Student: What surface does the binder cover on this target, a histidine phosphatase family protein from a Chloroflexota bacterium?

The target sequence, possibly a single domain: MHILLVRHGETAYNASGHYQGHMQISLNETGFAQATRVGERLRQHHFAAIYSSDLLRAVQTATAIAAHHHQPVVELAGFREIDVGLWEHLTVAEIAAQFPTDFAAYRVNPGRAIYTGGESYAQMQTRAMHALTTVMQRHDEHDTICITCHGGTIRAIVCAVLNLDIDNYTQMWIDNCALTTVIHQHGKLRLGNLNDNAHAETH

The starting minibinder, 82 residues long: MSLSLEAVYQVFYYVAARRASSAGGRRRLSEEFKERLLEAMARNRADYDRLRELVRKGTSDEAEIREMFRIAERFYDAALAS

Folding the sequences together gives this model.
Amino acid sequence: MHILLVRHGETAYNASGHYQGHMQISLNETGFAQATRVGERLRQHHFAAIYSSDLLRAVQTATAIAAHHHQPVVELAGFREIDVGLWEHLTVAEIAAQFPTDFAAYRVNPGRAIYTGGESYAQMQTRAMHALTTVMQRHDEHDTICITCHGGTIRAIVCAVLNLDIDNYTQMWIDNCALTTVIHQHGKLRLGNLNDNAHAETH
Amino acid sequence: MSLSLEAVYQVFYYVAARRASSAGGRRRLSEEFKERLLEAMARNRADYDRLRELVRKGTSDEAEIREMFRIAERFYDAALAS
């Protein structure tokens, strides 16, 4: 089974460095264009299903992909971005000023520190892997599925696939609308491509 | 097609997808339907300019997100009726 993970398109908060978490933030003009390009790149694929995080930015991106496939977008809360709690709406500088103790804990243990009023990356990884296991059970070994979600969510999944400590999520870069491939075979997961954004380049 | 118009079409695509979900399927935006959307937007320039503004900035305000989709729904309905 091939699992294509897609990071949602750009939002104003990606461009400005604000934490988004579970906020309902729309794609900006650049993000909609990125979603159009990834939709065109994937138009020749054959998906058994198209899944998405239920956050607006992810659903908007998945809708642009689904446009080519005559398939519904199946929304799942398990694929949401990390809940950053009270850090929503804030820049790193504002967080450091308003929540200095929690921010210091995050800098030391980024995978296990709990965002103020939110969750840890370890907790989010658990719910994301539960959602992934659930959708994989609905499909056959030769199927390809598409899942649109978030940069943090994809990095947490990759840590689980590679059996890396969750603190290592900080060592990966995932661009907006980039593709990451996971291969499921005989109960084992392997990483294929990571952060493939070739469709963003002008030819 | 301008980047702004391309982005606005994605919002109409979302409207079409949400409506089709309640009927168990999804409608595509045909070229004929896109022309009717353009005519509707030409007839209400103020609503179109506001829609473009909201799409361009990628709003985080829930009231503005609702406004964006309400404007898009009005144009969609006008195009269906034409």
């Amino acid at each position: 089974m091939h699992i294509l993970l897609v990071r949602h398109g750009e939002t104003a908060y990606n461009a400005s460095g604000h934490y988004q978490g579970h906020m309902q933030i729309s794609l900006n003009e650049t993000g909609f264009a990125q979603a159009t390009r990834v939709g065109e790149r994937l138009r020749q694929h054959h998906f058994a299903a198209i899944y998405s995080s239920d956050l607006l930015r992810a659903v908007q991106t998945a809708t642009a992909i689904a446009a080519h496939h005559h398939q519904p977008v199946v929304e799942l809360a398990g694929f949401r971005e990390i809940d950053v709690g009270l850090w929503e709406h804030l820049t790193v500088a504002e967080i450091a000023a308003q929540f200095p103790t929690d921010f210091a804990a995050y800098r030391v243990n980024p995978g296990r520190a709990i965002y103020t009023g939110g969750e840890s990356y370890a907790q989010m990884q658990t719910r994301a892997m539960h959602a992934l296991t659930t959708v994989m059970q609905r499909h056959d070994e030769h199927d390809t599925i598409c899942i649109t979600c978030h940069g943090g969510t994809i990095r947490a999944i990759v840590c689980a696939v590679l059996n890396l400590d969750i603190d290592n999520y900080t060592q990966m870069w995932i661009d907006n609308c980039a593709l990451t491939t996971v291969i499921h075979q005989h109960g084992k997961l392997r990483l294929g491509n990571l952060n493939d954004n070739a469709h963003a380049e002008t030819h | 097609m301008s980047l702004s118009l391309e982005a606005v079409y994605q919002v109409f695509y979302y409207v079409a997808a949400r409506r089709a979900s309640s009927a168990g399927g999804r409608r595509r935006l045909s070229e004929e339907f896109k022309e009717r959307l353009l005519e509707a937007m030409a007839r209400n320039r103020a609503d179109y300019d506001r829609l473009r503004e909201l799409v361009r900035k990628g709003t985080s305000d829930e009231a503005e997100i609702r406004e964006m989709f309400r404007i898009a729904e009005r144009f969609y309905d006008a195009a269906l009726a034409s």

Tutor: It covers a mostly helical face and the adjoining loops. The binder's first helix lies across target Glu29, Phe32, Thr36, Leu56, Thr63 and Ala67. Its third helix and the following loop meet the target backbone at Glu29 and Ser26, and its fourth helix rests on target Leu56. The structures are modeled, so every effect on binding is a prediction rather than a measurement.

Student: What does tyrosine in place of the binder's Ala7 do?

Tutor: Predicted binding is reduced. Ala7, in the first helix, fits against target Glu29 and Phe32, and the tyrosine variant has no reliable placement. A ring probably needs more room than this spot offers. The starting design remains the current lead.

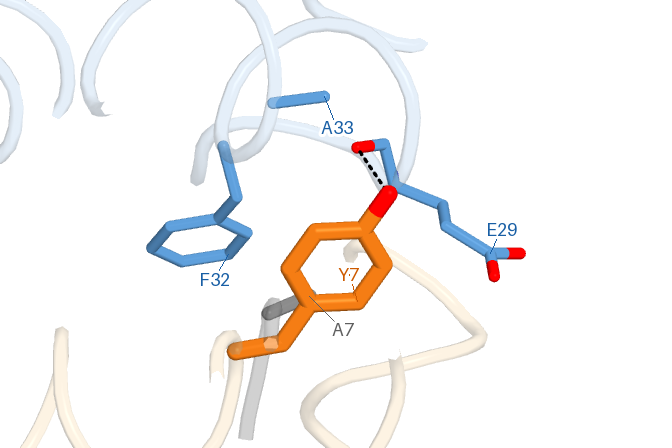
Tyrosine in place of binder Ala7 beside target Glu29, Phe32 and Ala33, with the old side chain gray, the new one orange and target residues blue. Here and below, any dashes link polar atoms that lie close in one sampled model; a bond that most other predictions lack is treated as absent in the text.

Student: What about threonine in place of Ser4, leucine in place of Tyr13 and glutamine in place of Arg18, all in the binder's first helix?

Tutor: Computed binding goes up, and this becomes the current lead. Binder Tyr13 touches target Ala67, while leucine reaches Thr63 too, plausibly suiting their methyl groups. Thr4 keeps one hydrogen bond to target Glu29 but loses the backbone one, and Gln18 gives up a salt bridge to target Glu75. Binder Ala7 and Val55 also lose contacts with Glu29. No single swap can take the credit.

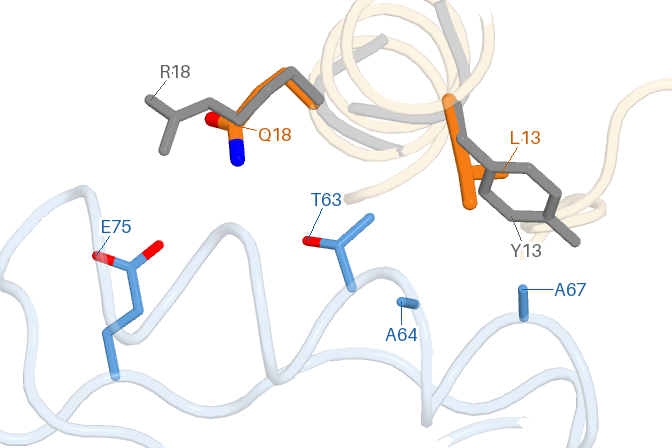
Leucine in place of binder Tyr13 and glutamine in place of Arg18, near target Thr63, Ala67 and Glu75.

Student: And phenylalanine in place of Arg27, in the loop after that helix?

Tutor: The design is predicted to bind better. Arginine lies against target Gln71 and Pro72, whereas phenylalanine settles on target Thr63, Ala66 and Ala67. Those small side chains likely offer a shallow, largely nonpolar patch for a ring to cover. Phe27 is carried forward.

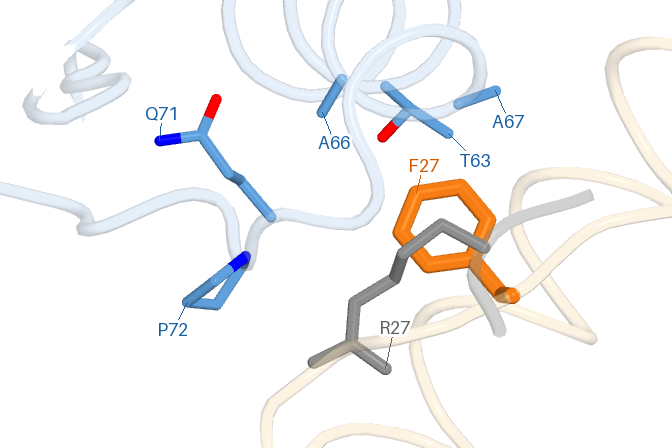
Phenylalanine in place of binder Arg27, with target Thr63, Ala66, Ala67, Gln71 and Pro72.

Student: The next step puts alanine in place of Thr4, phenylalanine in place of Leu13 and tyrosine in place of Gly25. What happens?

Tutor: Computed binding goes down sharply, and the current lead stays. Alanine lacks Thr4's hydroxyl for bonding to target Glu29. The rings might crowd target Thr63 and Ala67, where Leu13 sits, or Gln71 and Pro72, which Gly25 grazes. Without a dependable model of the complex, these are guesses.

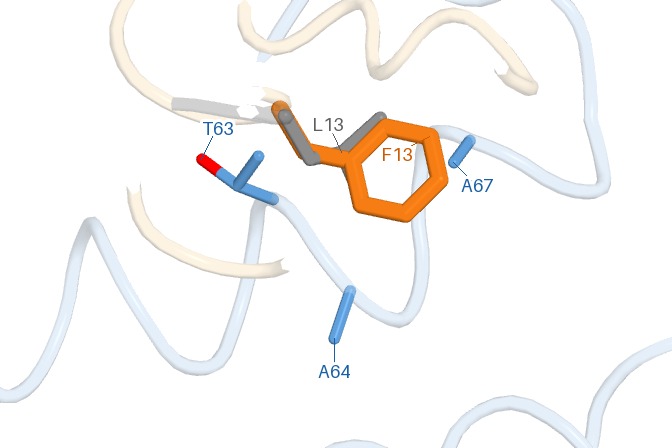
Phenylalanine in place of binder Leu13, near target Thr63, Ala64 and Ala67.

Student: How about valine in place of Leu3, leucine in place of Gln10 and leucine in place of Phe27?

Tutor: This is expected to be a much weaker binder and is dropped. The swaps alter Leu3's packing against target Glu29, remove the amide that bonds to target Thr36, and take away the ring over target Ala66. The new contacts are uncertain, and any of these changes could matter.

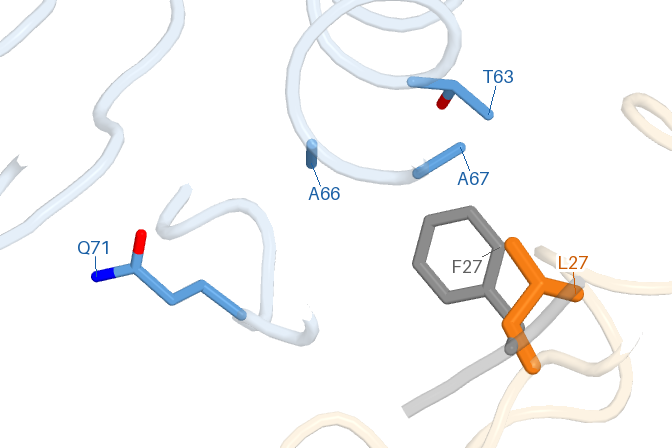
Leucine in place of binder Phe27, near target Thr63, Ala66 and Ala67.

Student: What comes of lysine in place of Thr4, isoleucine in place of Glu6 and tyrosine in place of Phe69?

Tutor: Predicted binding is greatly reduced, so none is kept. The original residues touch target Glu29, Thr36 and Leu56, respectively. Lysine near a glutamate sounds attractive, but a long, flexible chain may replace a short hydrogen bond poorly. No trustworthy arrangement emerges to test that idea.

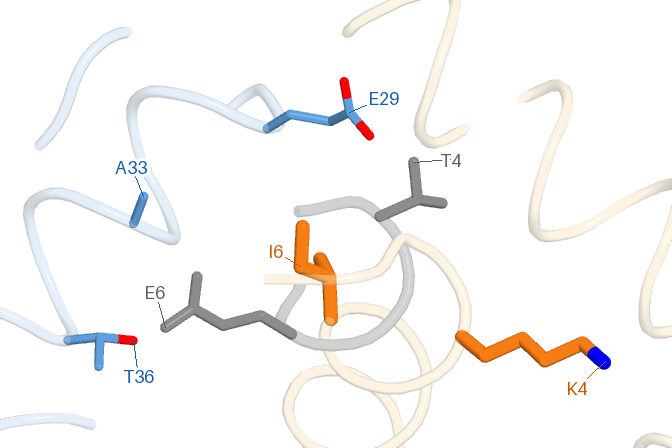
Isoleucine in place of binder Glu6 and lysine in place of Thr4, near target Glu29, Ala33 and Thr36.

Student: And histidine in place of Leu3, tyrosine in place of Gly24 and glutamate in place of Gly58?

Tutor: That variant is predicted to bind far worse and is set aside, its position unresolved. In the current lead, Leu3 meets target Glu29, Gly24 brushes target Pro72, and Gly58 skims the target loop from Ile25 to Asn28. A charged side chain may fit badly so near that loop.

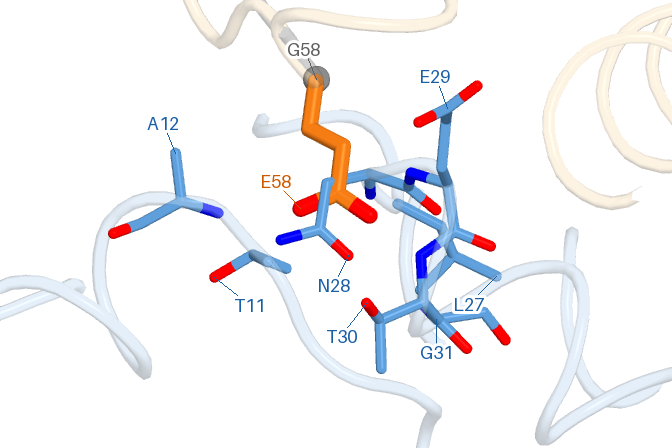
Glutamate in place of binder Gly58, near target Ala12, Leu27, Asn28 and Glu29.

Student: What if glutamate in place of Gly58 comes with lysine in place of Arg26 and isoleucine in place of Val55?

Tutor: Again computed binding goes down steeply, and the current lead holds. Binder Arg26 rests on target His70 and Val55 on target Phe32, but their replacements cannot be located reliably. The shared glutamate is a suspect, although neither step isolates it.

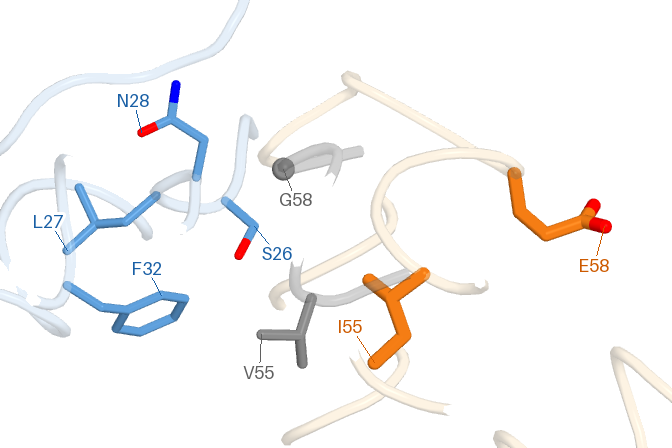
Isoleucine in place of binder Val55 and glutamate in place of Gly58, near target Ser26, Asn28 and Phe32.

Student: Next come aspartate in place of Asn44, threonine in place of Val55 and arginine in place of Lys57. How do they fare?

Tutor: Predicted binding is improved, and all three join the current lead. Threonine, shaped much like valine, stays on target Phe32. Binder position 44 has no consistent contact either way, and position 57 still only grazes target Ala12 and Asn28. Binder Ala7 regains contact with target Glu29, while binder Arg56 loses its salt bridge there. These contacts do not explain the gain.

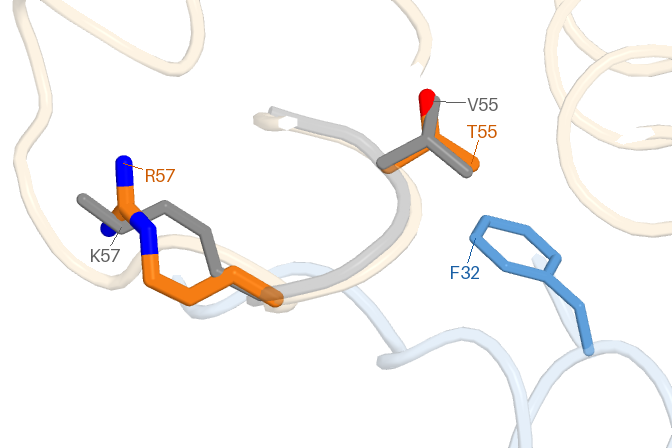
Threonine in place of binder Val55 and arginine in place of Lys57, with target Phe32.

Student: What about arginine in place of Ser21, proline in place of Thr59 and aspartate in place of Glu62?

Tutor: The design is expected to be a far weaker binder and is discarded. Of the three original residues, only Thr59 has a steady contact, a backbone hydrogen bond with target Ser26. Proline might reshape the binder's loop, but the variant's placement is too uncertain to tell.

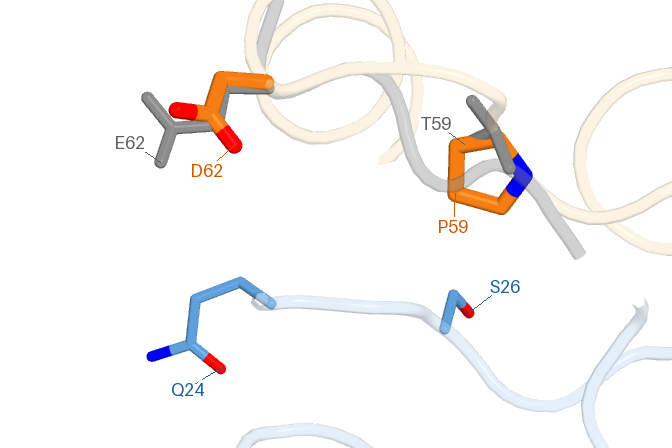
Proline in place of binder Thr59 and aspartate in place of Glu62, near target Gln24 and Ser26.

Student: And threonine in place of Arg26, arginine in place of Thr55 and lysine in place of Arg56?

Tutor: Computed binding goes down a long way, so the current lead stands. Binder Arg26 hydrogen bonds to target His70, Thr55 sits on target Phe32, and Arg56 pairs backbones with target Glu29. No convincing complex forms with the swaps; perhaps arginine is too large for position 55.

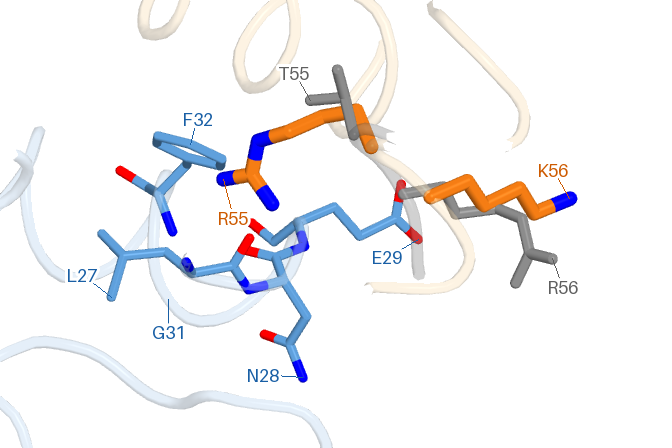
Arginine in place of binder Thr55 and lysine in place of Arg56, near target Asn28, Glu29 and Phe32.

Student: What follows from leucine in place of both Val8 and Gln10, with arginine in place of Ser22?

Tutor: Predicted binding is strongly reduced, and the swaps are left behind. Leu10 still touches target Phe32 and adds target Ala64, but loses glutamine's hydrogen bond to target Thr36. Binder positions 8 and 22 have no lasting contact before or after. Both variants with Leu10 fare badly, which suggests that the polar bond matters.

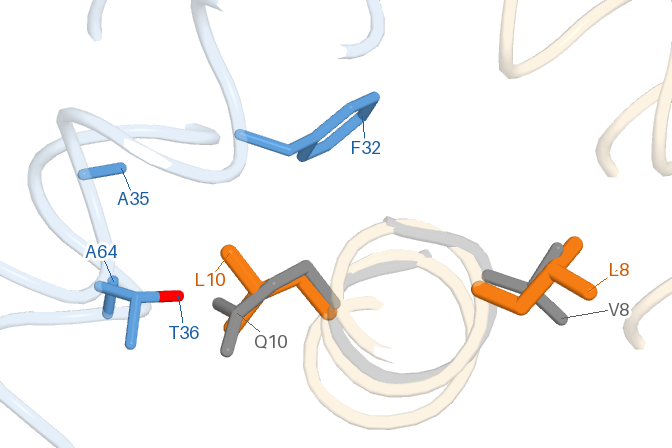
Leucine in place of binder Gln10 and Val8, with target Phe32, Thr36 and Ala64.

Student: How about tyrosine in place of Leu3, histidine in place of Gln18 and leucine in place of Phe69?

Tutor: This one is predicted to bind much worse and is not kept. Tyr3 stays against target Glu29, and both it and Thr4 gain backbone hydrogen bonds there, though binder Ala7 loses that contact. His18, like glutamine, hardly reaches the target. Leu69 loses phenylalanine's hold on target Leu56, and that lost nonpolar packing may outweigh the added bonds.

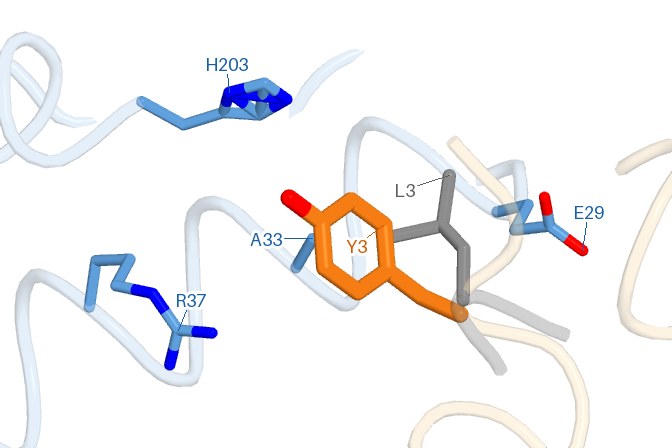
Tyrosine in place of binder Leu3, near target Glu29, Ala33 and Arg37.

Student: And lysine in place of Leu3, histidine in place of Gly58 and isoleucine in place of Thr59?

Tutor: Computed binding goes down heavily, leaving the current lead in place. The swaps affect both the packing against target Glu29 and the loop bonded to target Ser26. The new geometry is unclear, though bulk at binder position 58 is again a possible cause.

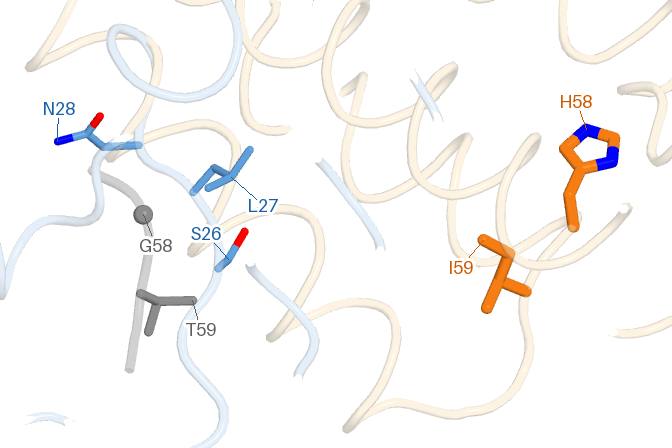
Histidine in place of binder Gly58 and isoleucine in place of Thr59, near target Ser26, Leu27 and Asn28.

Student: What does proline in place of Thr59 do alone?

Tutor: Predicted binding is greatly reduced, and the variant is dropped. Thr59's backbone bond with target Ser26 gives way to no well-defined complex. Proline restricts the backbone, which this particular sequence seems to tolerate poorly.

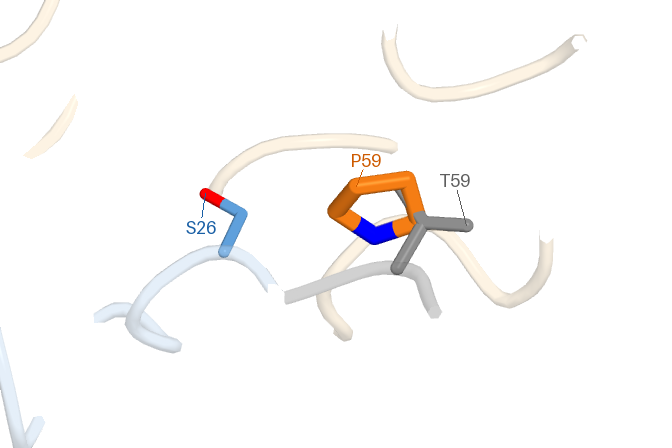
Proline in place of binder Thr59, beside target Ser26.

Student: And arginine in place of Ser21 alone?

Tutor: Predicted binding is essentially unchanged, so the current lead keeps serine. Serine makes no steady contact, while arginine reaches from the first helix to form a salt bridge with target Glu75. Such a pair may barely repay the cost of shedding water.

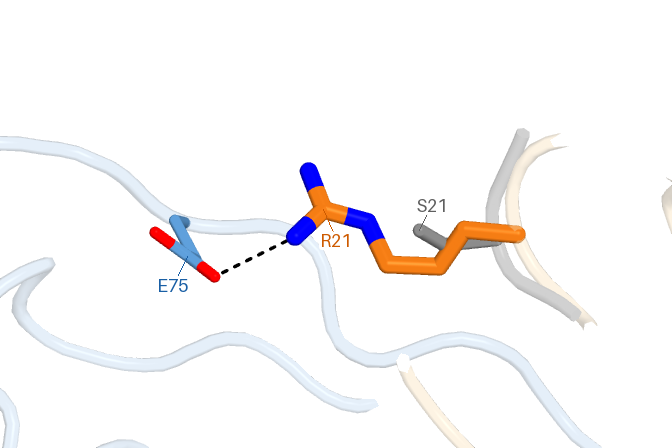
Arginine in place of binder Ser21, beside target Glu75.

Student: What about arginine in place of Ser21, serine in place of Arg26 and proline in place of Thr59 together?

Tutor: This is expected to be a stronger binder, and it becomes the current lead. Arg21 forms the salt bridge with target Glu75 and also bonds to the backbone of target Val73. Binder Ser26 gives up arginine's hydrogen bond and most of its contact with target His70. Pro59 keeps the backbone bond to target Ser26 and adds packing there. Proline's effect evidently depends on the rest of the sequence, and the contacts do not reveal why.

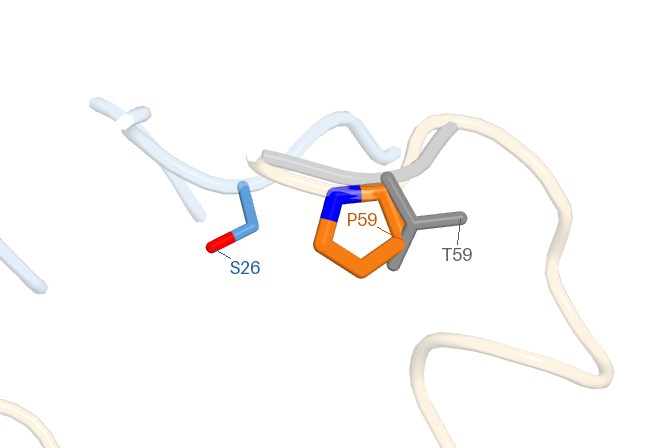
Proline in place of binder Thr59, with target Ser26.

Student: Which design is best overall?

Tutor: That one, which is predicted to bind far better than the start, with a confidently modeled interface. It carries Thr4, Leu13, Gln18, Arg21, Ser26, Phe27, Asp44, Thr55, Arg57 and Pro59.

Its sequence: MSLTLEAVYQVFLYVAAQRARSAGGSFRLSEEFKERLLEAMARDRADYDRLRELTRRGPSDEAEIREMFRIAERFYDAALAS

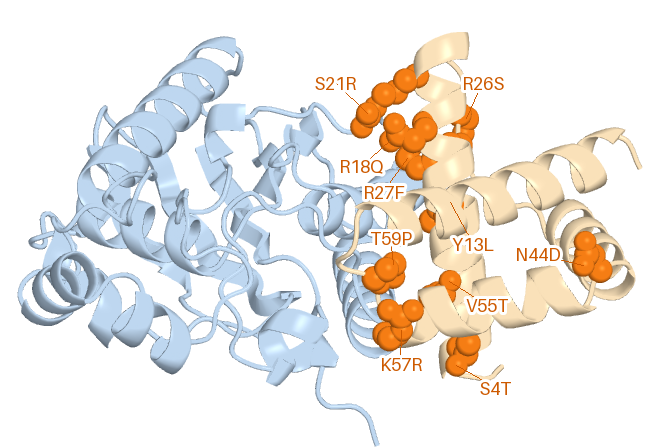
The whole final complex, with the target pale blue, the binder pale orange and side chains that differ from the start as orange spheres.

Student: So what does this target want from a binder?

Tutor: The predictions favor nonpolar cover: binder Leu13 and Phe27 over the target's Thr63 and Ala67 patch, and binder Tyr14, Ile65 and Phe69 around target Leu56. Against target Phe32, they favor compact binder residues such as Ala7, Val11 and Thr55. Polar side chains add hydrogen bonds, from binder Thr4 to target Glu29 and from binder Glu6 and Gln10 to target Thr36. Binder positions 55, 56 and 59 pair with the target backbone, and Arg21 reaches target Glu75, though it brings no predicted gain alone.

They argue against a large ring at binder position 7 and against proline at 59 as a lone swap. More tentatively, since these changes come in groups, they disfavor replacing binder Leu3, Gln10 or Phe69, or adding a large side chain at Gly58.